Tuning a minibinder against a Methylobacterium response regulator

The target is a response regulator from Methylobacterium, or possibly one domain of it: AARAAAILVVDDDAEVRHVTASFINGFGYDEIEASDGAAALALMEQRRFDLVVADLAMPGMTGVELAAEVRSRWSEVPVLILTGHAEAVEIPPDLPVLTKPFQSAELARRVSLLLGDAPGT

The starting binder has 76 residues: MSIEDAADEIIELYINGDSIDAIDKLINFARENSDEDAEELIDLLYEKMKEAKKKYGPKGKKLLRFRYLIEMFFNR

Folding the sequences together gives this model.
């Protein structure tokens, strides 16, 4: 039987993280939450994920730094960065970004695209 | 239960520190009801937040954060 994609949601803001995770769950994916980059990496060492969705502005390890670690150690796993308008200018252009505010439908489309889910397949 | 009752419950949950439960109630309402009813709920939440300082005093400051969350994810 096919399993739902597993998505890791990383954000140090518990309320924002919960909304993001709730949207992802509502799209039909499995989701796991992490409160910082170190916790995210520890989870990735324990289990497989199909996508990481990470906030940019986190204390300690930023979303860009997390994405670099994920690219280095789990090169097959894409990372989507969530960020505010002003911060988006400083993100490497090859890293997928979704700018806040966004609607749940836009998040769903970006996640589906990164997972390689072809519509109708 | 009325949309106003739902708004009151959501605000009470958020003010009292049960913020995850408050967020869940809002998300579930929006998923299970019409867009028009969800917009009415959001309008009621905004109106009740204006009154919150009178009712909750300093705890009402938490509702500034809640308003920001609603605007971020539900701004309709």
């Amino acid at each position: 039987a096919a399993r739902a994609a597993a998505i890791l949601v990383v954000d140090d803001d518990a309320e924002v993280r919960h909304v993001t995770a709730s949207f992802i769950n509502g799209f039909g994916y499995d989701e796991i939450e992490a409160s910082d980059g170190a916790a995210a990496l520890a989870l990735m060492e324990q289990r497989r994920f199909d996508l990481v969705v990470a906030d940019l502005a986190m204390p300690g390890m930023t979303g860009v730094e997390l994405a670099a670690e994920v690219r280095s150690r789990w090169s097959e796993v894409p990372v989507l960065i969530l960020t505010g308008h002003a911060e988006a200018v400083e993100i490497p252009p090859d890293l997928p970004v979704l700018t806040k505010p966004f609607q749940s439908a836009e998040l769903a489309r970006r996640v589906s695209l990164l997972l390689g889910d072809a519509p109708g397949t | 239960m009325s949309i106003e009752d739902a708004a009151d419950e959501i605000i009470e949950l958020y003010i009292n520190g049960d913020s995850i439960d408050a967020i869940d109630k809002l998300i579930n309402f929006a998923r299970e009801n019409s867009d028009e009813d969800a917009e009415e709920l959001i309008d009621l939440l905004y109106e009740k937040m204006k009154e919150a300082k009178k009712k909750y005093g300093p705890k009402g400051k938490k509702l500034l954060r809640f308003r920001y969350l609603i605007e971020m994810f539900f701004n309709r």

The site centers on a helical stretch of the target, where hydrophobic V16, V19 and F23 lie among polar E15, H18 and S22. Loops contribute D13 and the segment from K100 to Q103. The binder approaches mainly with helices 2 and 4.

All structures here are predicted, and every shift in binding comes from a computer model judging those interfaces, with nothing measured. Each step changes the binder and is compared with the current lead, the best design up to that point.

Step 1 is I20T/I23F/I27V/F74L. The three isoleucines of helix 2 together touch the target's E15, H18 and V19, while loop residue F74 has no steady partner. The variant is inferior by the score. It cannot be placed reliably on the target, so its contacts offer no explanation.

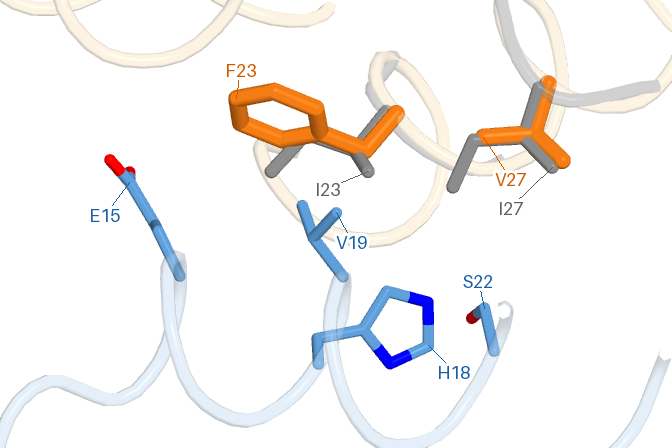
I27V and I23F near target E15, H18, V19 and S22, overlaid on the earlier design's pose, with old side chains gray, new ones orange and target residues blue. Dashes in these pictures mark polar contacts in a single prediction; the discussion ignores those that don't recur across predictions.

Step 2, L69A, shortens a helix 4 leucine that rests against the target's E15 and V16. This is predicted to diminish binding, and the binder's position becomes uncertain. Alanine probably leaves bare the surface that leucine covered.

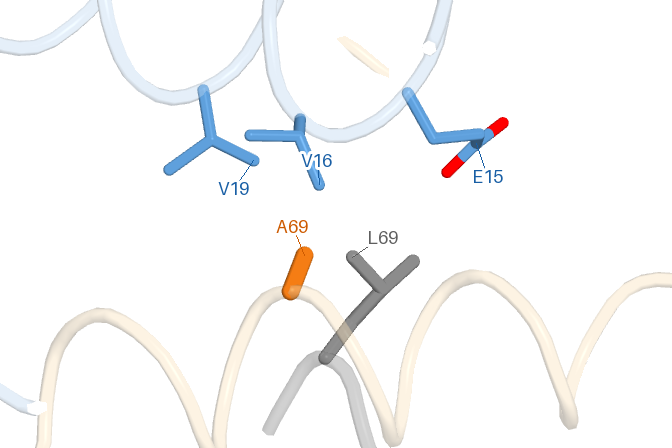
L69A beside target E15, V16 and V19.

Step 3 combines I23A/D24L/L69A/M72K. Binder I23 and L69 cover the target's E15, V16, H18 and V19 between them, D24 hydrogen bonds to H18, and M72 touches K100. The set is computed to be unfavorable, with no dependable docking. It repeats L69A and may also bring two positive charges together, but the effects cannot be separated.

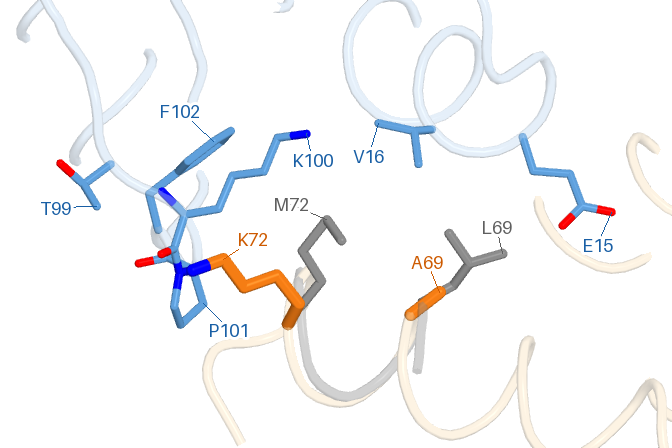
M72K and L69A, overlaid on the earlier design's pose, near target E15, V16, K100 and F102.

Step 4 is D24N/E71D/F73N. Binder D24 bonds to the target's H18, E71 grazes P101, and F73 sits among V16, V19, F23 and F102. By the score, the result is inferior. Its placement is unresolved, though a small polar amide in that hydrophobic cluster is a plausible culprit.

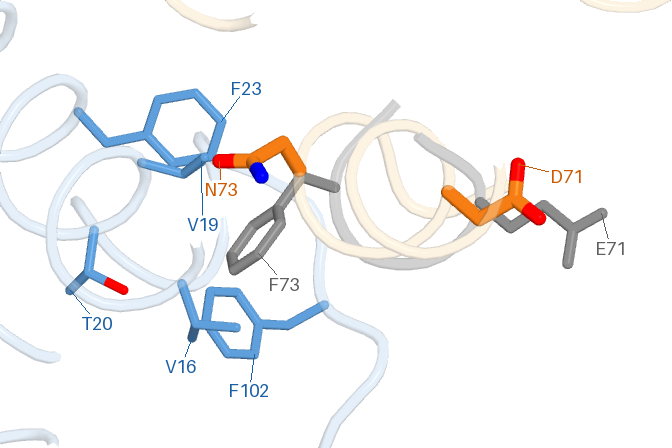
F73N and E71D, overlaid on the earlier design's pose, with target V16, V19, F23 and F102.

Step 5 makes I23A alone, trimming a binder side chain that spans the target's E15, H18 and V19. Predicted binding diminishes, and no trustworthy arrangement emerges. The isoleucine's bulk seems necessary to fill the space between the helices.

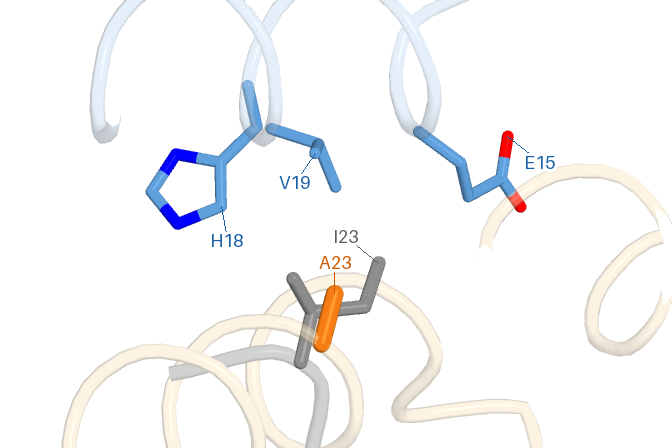
I23A facing target E15, H18 and V19.

Step 6 brings I20L/L69N/F73Y/N75D. Binder I20 touches the target's H18, L69 and F73 cover the patch around V16, and N75 brushes Q103. The combination is computed to be unfavorable. The binding geometry is too uncertain to read, although added polarity at 69 and 73 may suit that patch poorly.

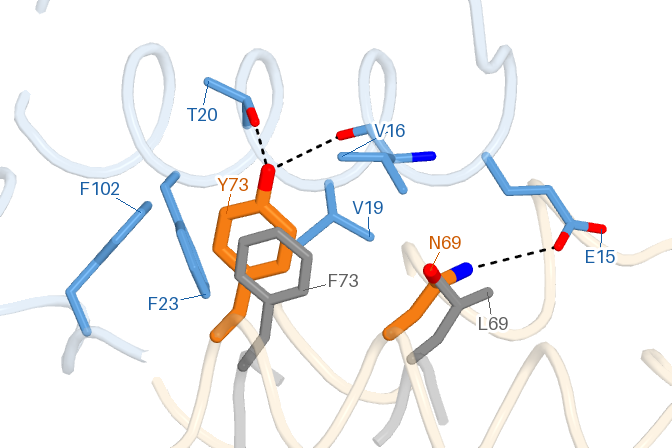
F73Y and L69N near target E15, V16, V19, F23 and F102.

Step 7 is Y14E/D24S/R65N/L69H. Binder Y14 in helix 1 hydrogen bonds to the target's E15, D24 bonds to H18, R65 forms salt bridges with D13 and E15, and L69 meets E15 and V16. This variant is inferior by the score and lacks a reliable docked structure. Removing a positive charge and adding a negative one near two target acids could contribute.

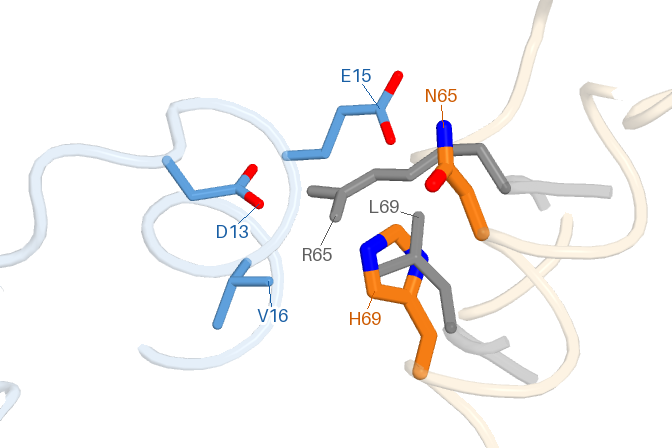
L69H and R65N with target D13, E15 and V16.

Step 8 is I27V/R31M/R65K. On helix 2, I27 touches the target's V19 and R31 only skims G26, while R65 on helix 4 pairs with D13 and E15. The set is predicted to boost binding and becomes the current lead. Binder V27 now meets the target's S22 and F23, and M31 lies across F23, G26 and F27. Binder K65 keeps both salt bridges, and D24 gains a hydrogen bond to S22. Broader hydrophobic coverage is a likely reason, though no change is isolated.

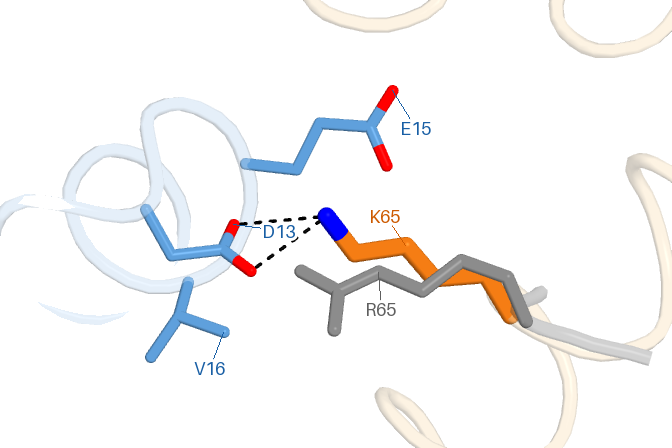
R65K next to target D13, E15 and V16.

Step 9 tries I20V/D24S/M31D. Binder I20 touches the target's H18, D24 bonds to H18 and S22, and M31 covers F23, G26 and F27. The outcome is computed to be unfavorable. Valine still reaches H18, but serine keeps only the H18 hydrogen bond, and D31 has no lasting contact. An aspartate is presumably a poor neighbor for two aromatic rings.

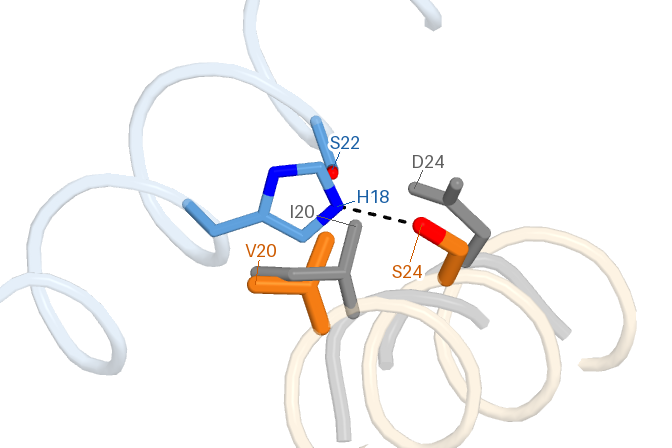
D24S and I20V by target H18 and S22.

Step 10 is E4S/I20K/I42V/M72L. Binder E4 and I42, in helices 1 and 3, have no steady target contact. Binder I20 touches the target's H18, and M72 meets V16 and K100 while its backbone bonds to that of F102. The variant is far superior by the score, and all four changes carry forward. Binder K20 and L72 keep the same side-chain partners, the backbone bond drops out, and F73 trades the target's F23 for K100. These contacts do not explain so large a gain.

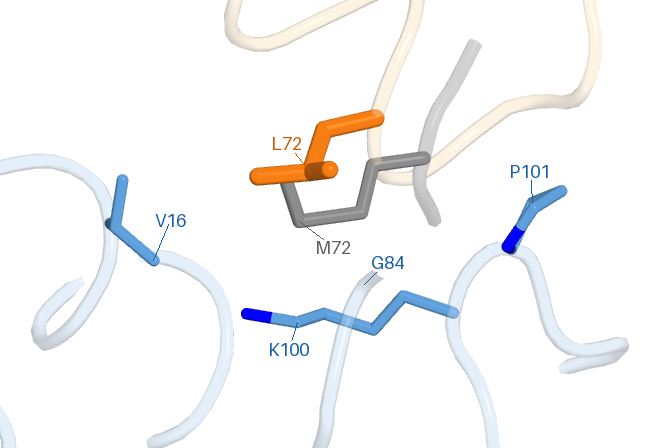
M72L among target V16, G84, K100 and P101.

Step 11, K20R/L69R/L72R, puts arginine where the binder touches the target's H18, the E15 and V16 pair, and V16 and K100, respectively. Predicted binding diminishes sharply. Binder R20 adds a hydrogen bond to H18 and a salt bridge to E33. But R69 takes over D13 and E15 as K65 loses both, and R72 leaves V16 and sits near the positive K100. Competition and repulsion probably outweigh the new bonds.

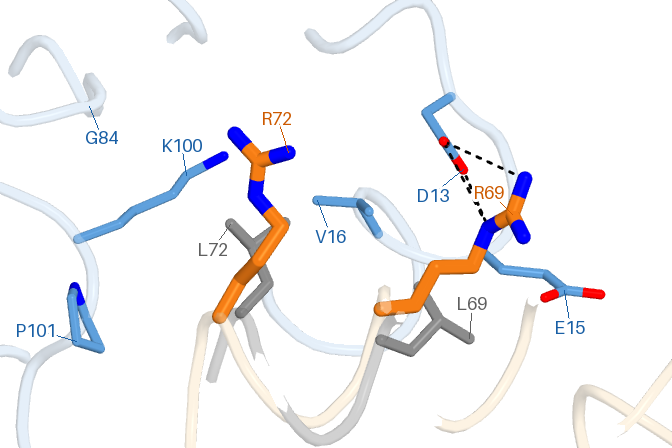
L72R and L69R with target D13, E15, V16 and K100.

Step 12, N75P, changes a binder loop residue that now just brushes the target's P101. It is computed to be favorable and joins the current lead. The proline nestles against P101, F102 and Q103, with a backbone hydrogen bond to Q103, and binder F73 shifts from K100 back to the target's F23. Proline's rigid ring may hold the binder's tail in a shape that matches this loop.

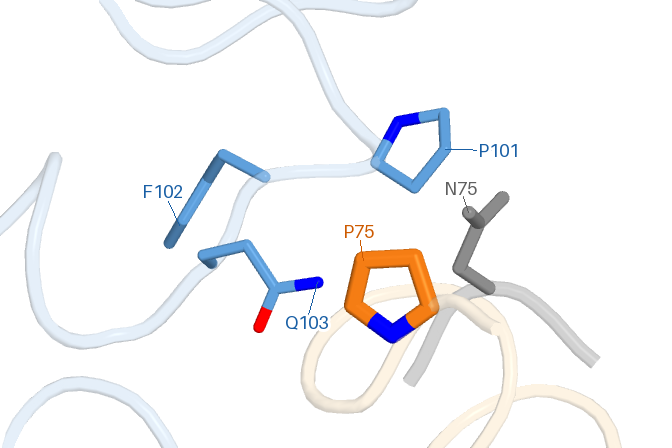
N75P against target P101, F102 and Q103.

Step 13, F73Y, adds a hydroxyl to the binder ring seated among the target's V16, V19, F23 and F102. The change is predicted to diminish binding. Tyrosine gains a hydrogen bond to the target's T20 but loses V16, and binder P75 loses its bond to Q103. Accommodating the hydroxyl seems to shift the ring and disturb the nearby tail.

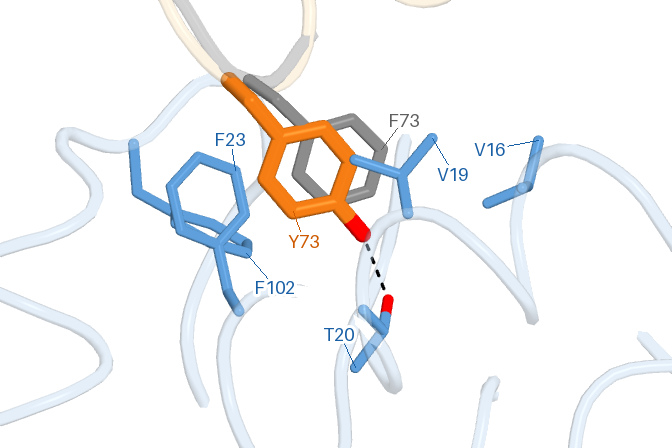
F73Y amid target V16, V19, T20, F23 and F102.

Step 14 is K20P/K65R/L72M. Binder K20 touches the target's H18 and K65 pairs with D13 and E15. In the current lead, L72 touches K100 and has regained the backbone bond to F102. The score rates this variant inferior. All those contacts persist, so they leave the result unexplained, though proline might strain helix 2.

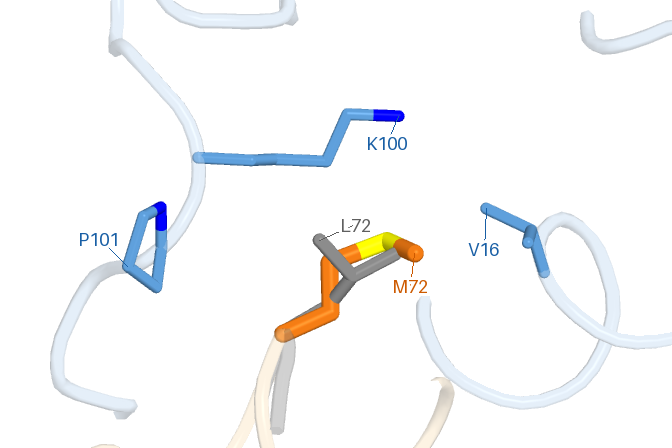
L72M near target V16, K100 and P101.

Step 15, L69K, replaces the binder leucine that now covers the target's E15, V16 and V19. This is computed to be unfavorable. The lysine forms salt bridges with D13 and E15 but gives up V19, while binder K65 loses both bridges and S19 its hydrogen bond to E15. As with arginine here, the new charge appears to displace an existing pairing.

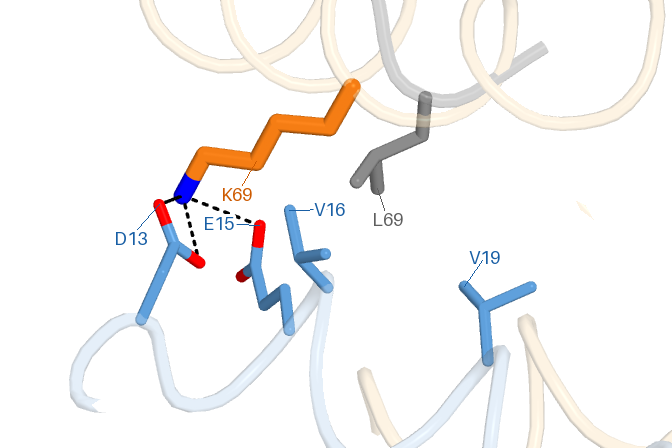
L69K with target D13, E15, V16 and V19.

Step 16 is Y14R, at the helix 1 tyrosine that both leans on and hydrogen bonds to the target's E15. Binding is predicted to diminish. Arginine makes a salt bridge with E15 but loses the close packing. With binder K65 already pairing with that acid, another charge may be worth less than the ring.

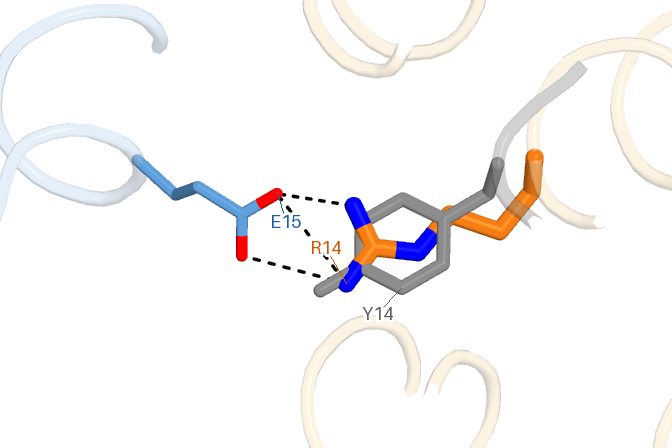
Y14R beside target E15.

Step 17 is K20R/L69N/E71K/L72Y. Binder K20 touches the target's H18, L69 covers E15, V16 and V19, E71 grazes P101, and L72 engages K100 and the F102 backbone. The result is far inferior by the score. Binder R20 again bonds to H18 and E33, N69 bonds to E15 but loses V19, K71 has no steady partner, and Y72 loses the F102 bond. Binder S19 also loses its bond to E15, and P75 pulls away from Q103. The cost probably reflects loosening across the site.

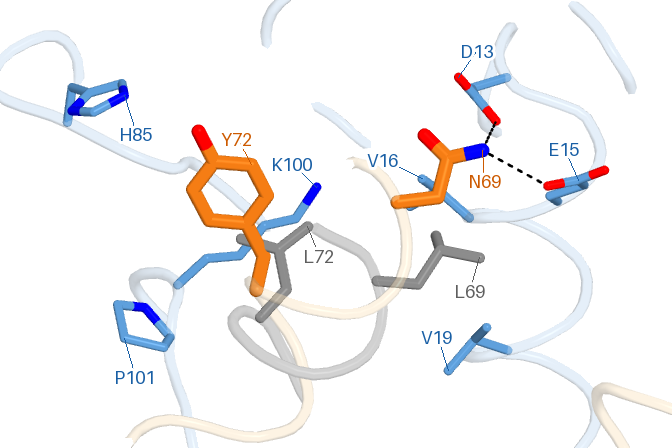
L69N and L72Y with target E15, V16, V19, K100 and P101.

Step 18, F73L, puts a smaller hydrophobic side chain in the pocket formed by the target's V16, V19, F23 and F102. It is computed to be strongly unfavorable. Leucine keeps three partners but misses V16, and binder P75 loses its bond to Q103, just as with tyrosine. The pocket seems to demand phenylalanine's particular shape as well as its hydrophobicity.

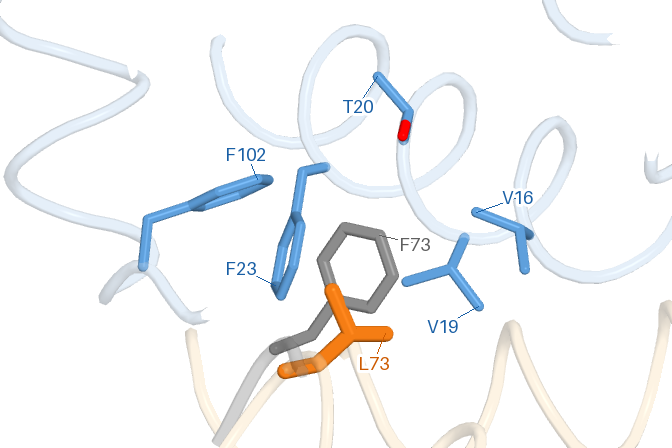
F73L within target V16, V19, T20, F23 and F102.

The best design is the lead from step 12, carrying E4S/I20K/I27V/R31M/I42V/R65K/M72L/N75P. It is far superior to the start by the score, and its interface is predicted with confidence: MSISDAADEIIELYINGDSKDAIDKLVNFAMENSDEDAEELVDLLYEKMKEAKKKYGPKGKKLLKFRYLIELFFPR

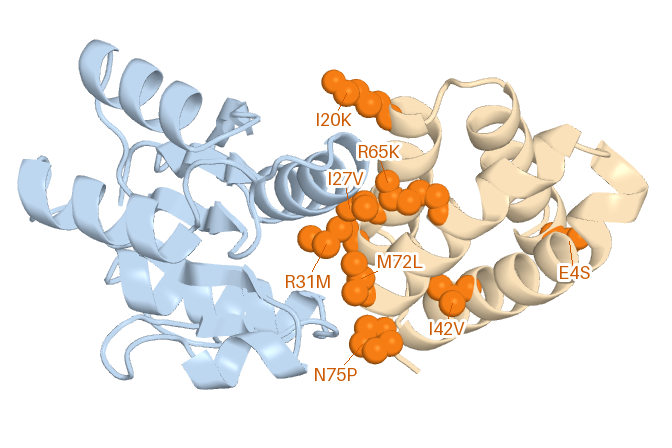
The final complex, with the target pale blue, the binder pale orange and side chains that differ from the start as orange spheres.

For this target, the predictions favor a hydrophobic center: binder I23 and L69 over the target's E15 to V19 stretch, and phenylalanine at 73 among V16, V19, F23 and F102. Binder V27 and M31 extend that cover toward the target's F23 and F27, though they arrived as part of a set. Along the target's loop, the predictions favor proline at 75, and the best design has leucine at 72.

Around this center, the favored polar arrangement has binder Y14 and S19 bonding to the target's E15, D24 bonding to H18 and S22, and one positive side chain, at 65, pairing with D13 and E15. The predictions argue against shrinking 23, 69 or 73, adding a hydroxyl at 73, or placing positive charges at 14, at 69 or near the target's K100. Here, a new hydrogen bond or salt bridge is not expected to repay the loss of close hydrophobic packing.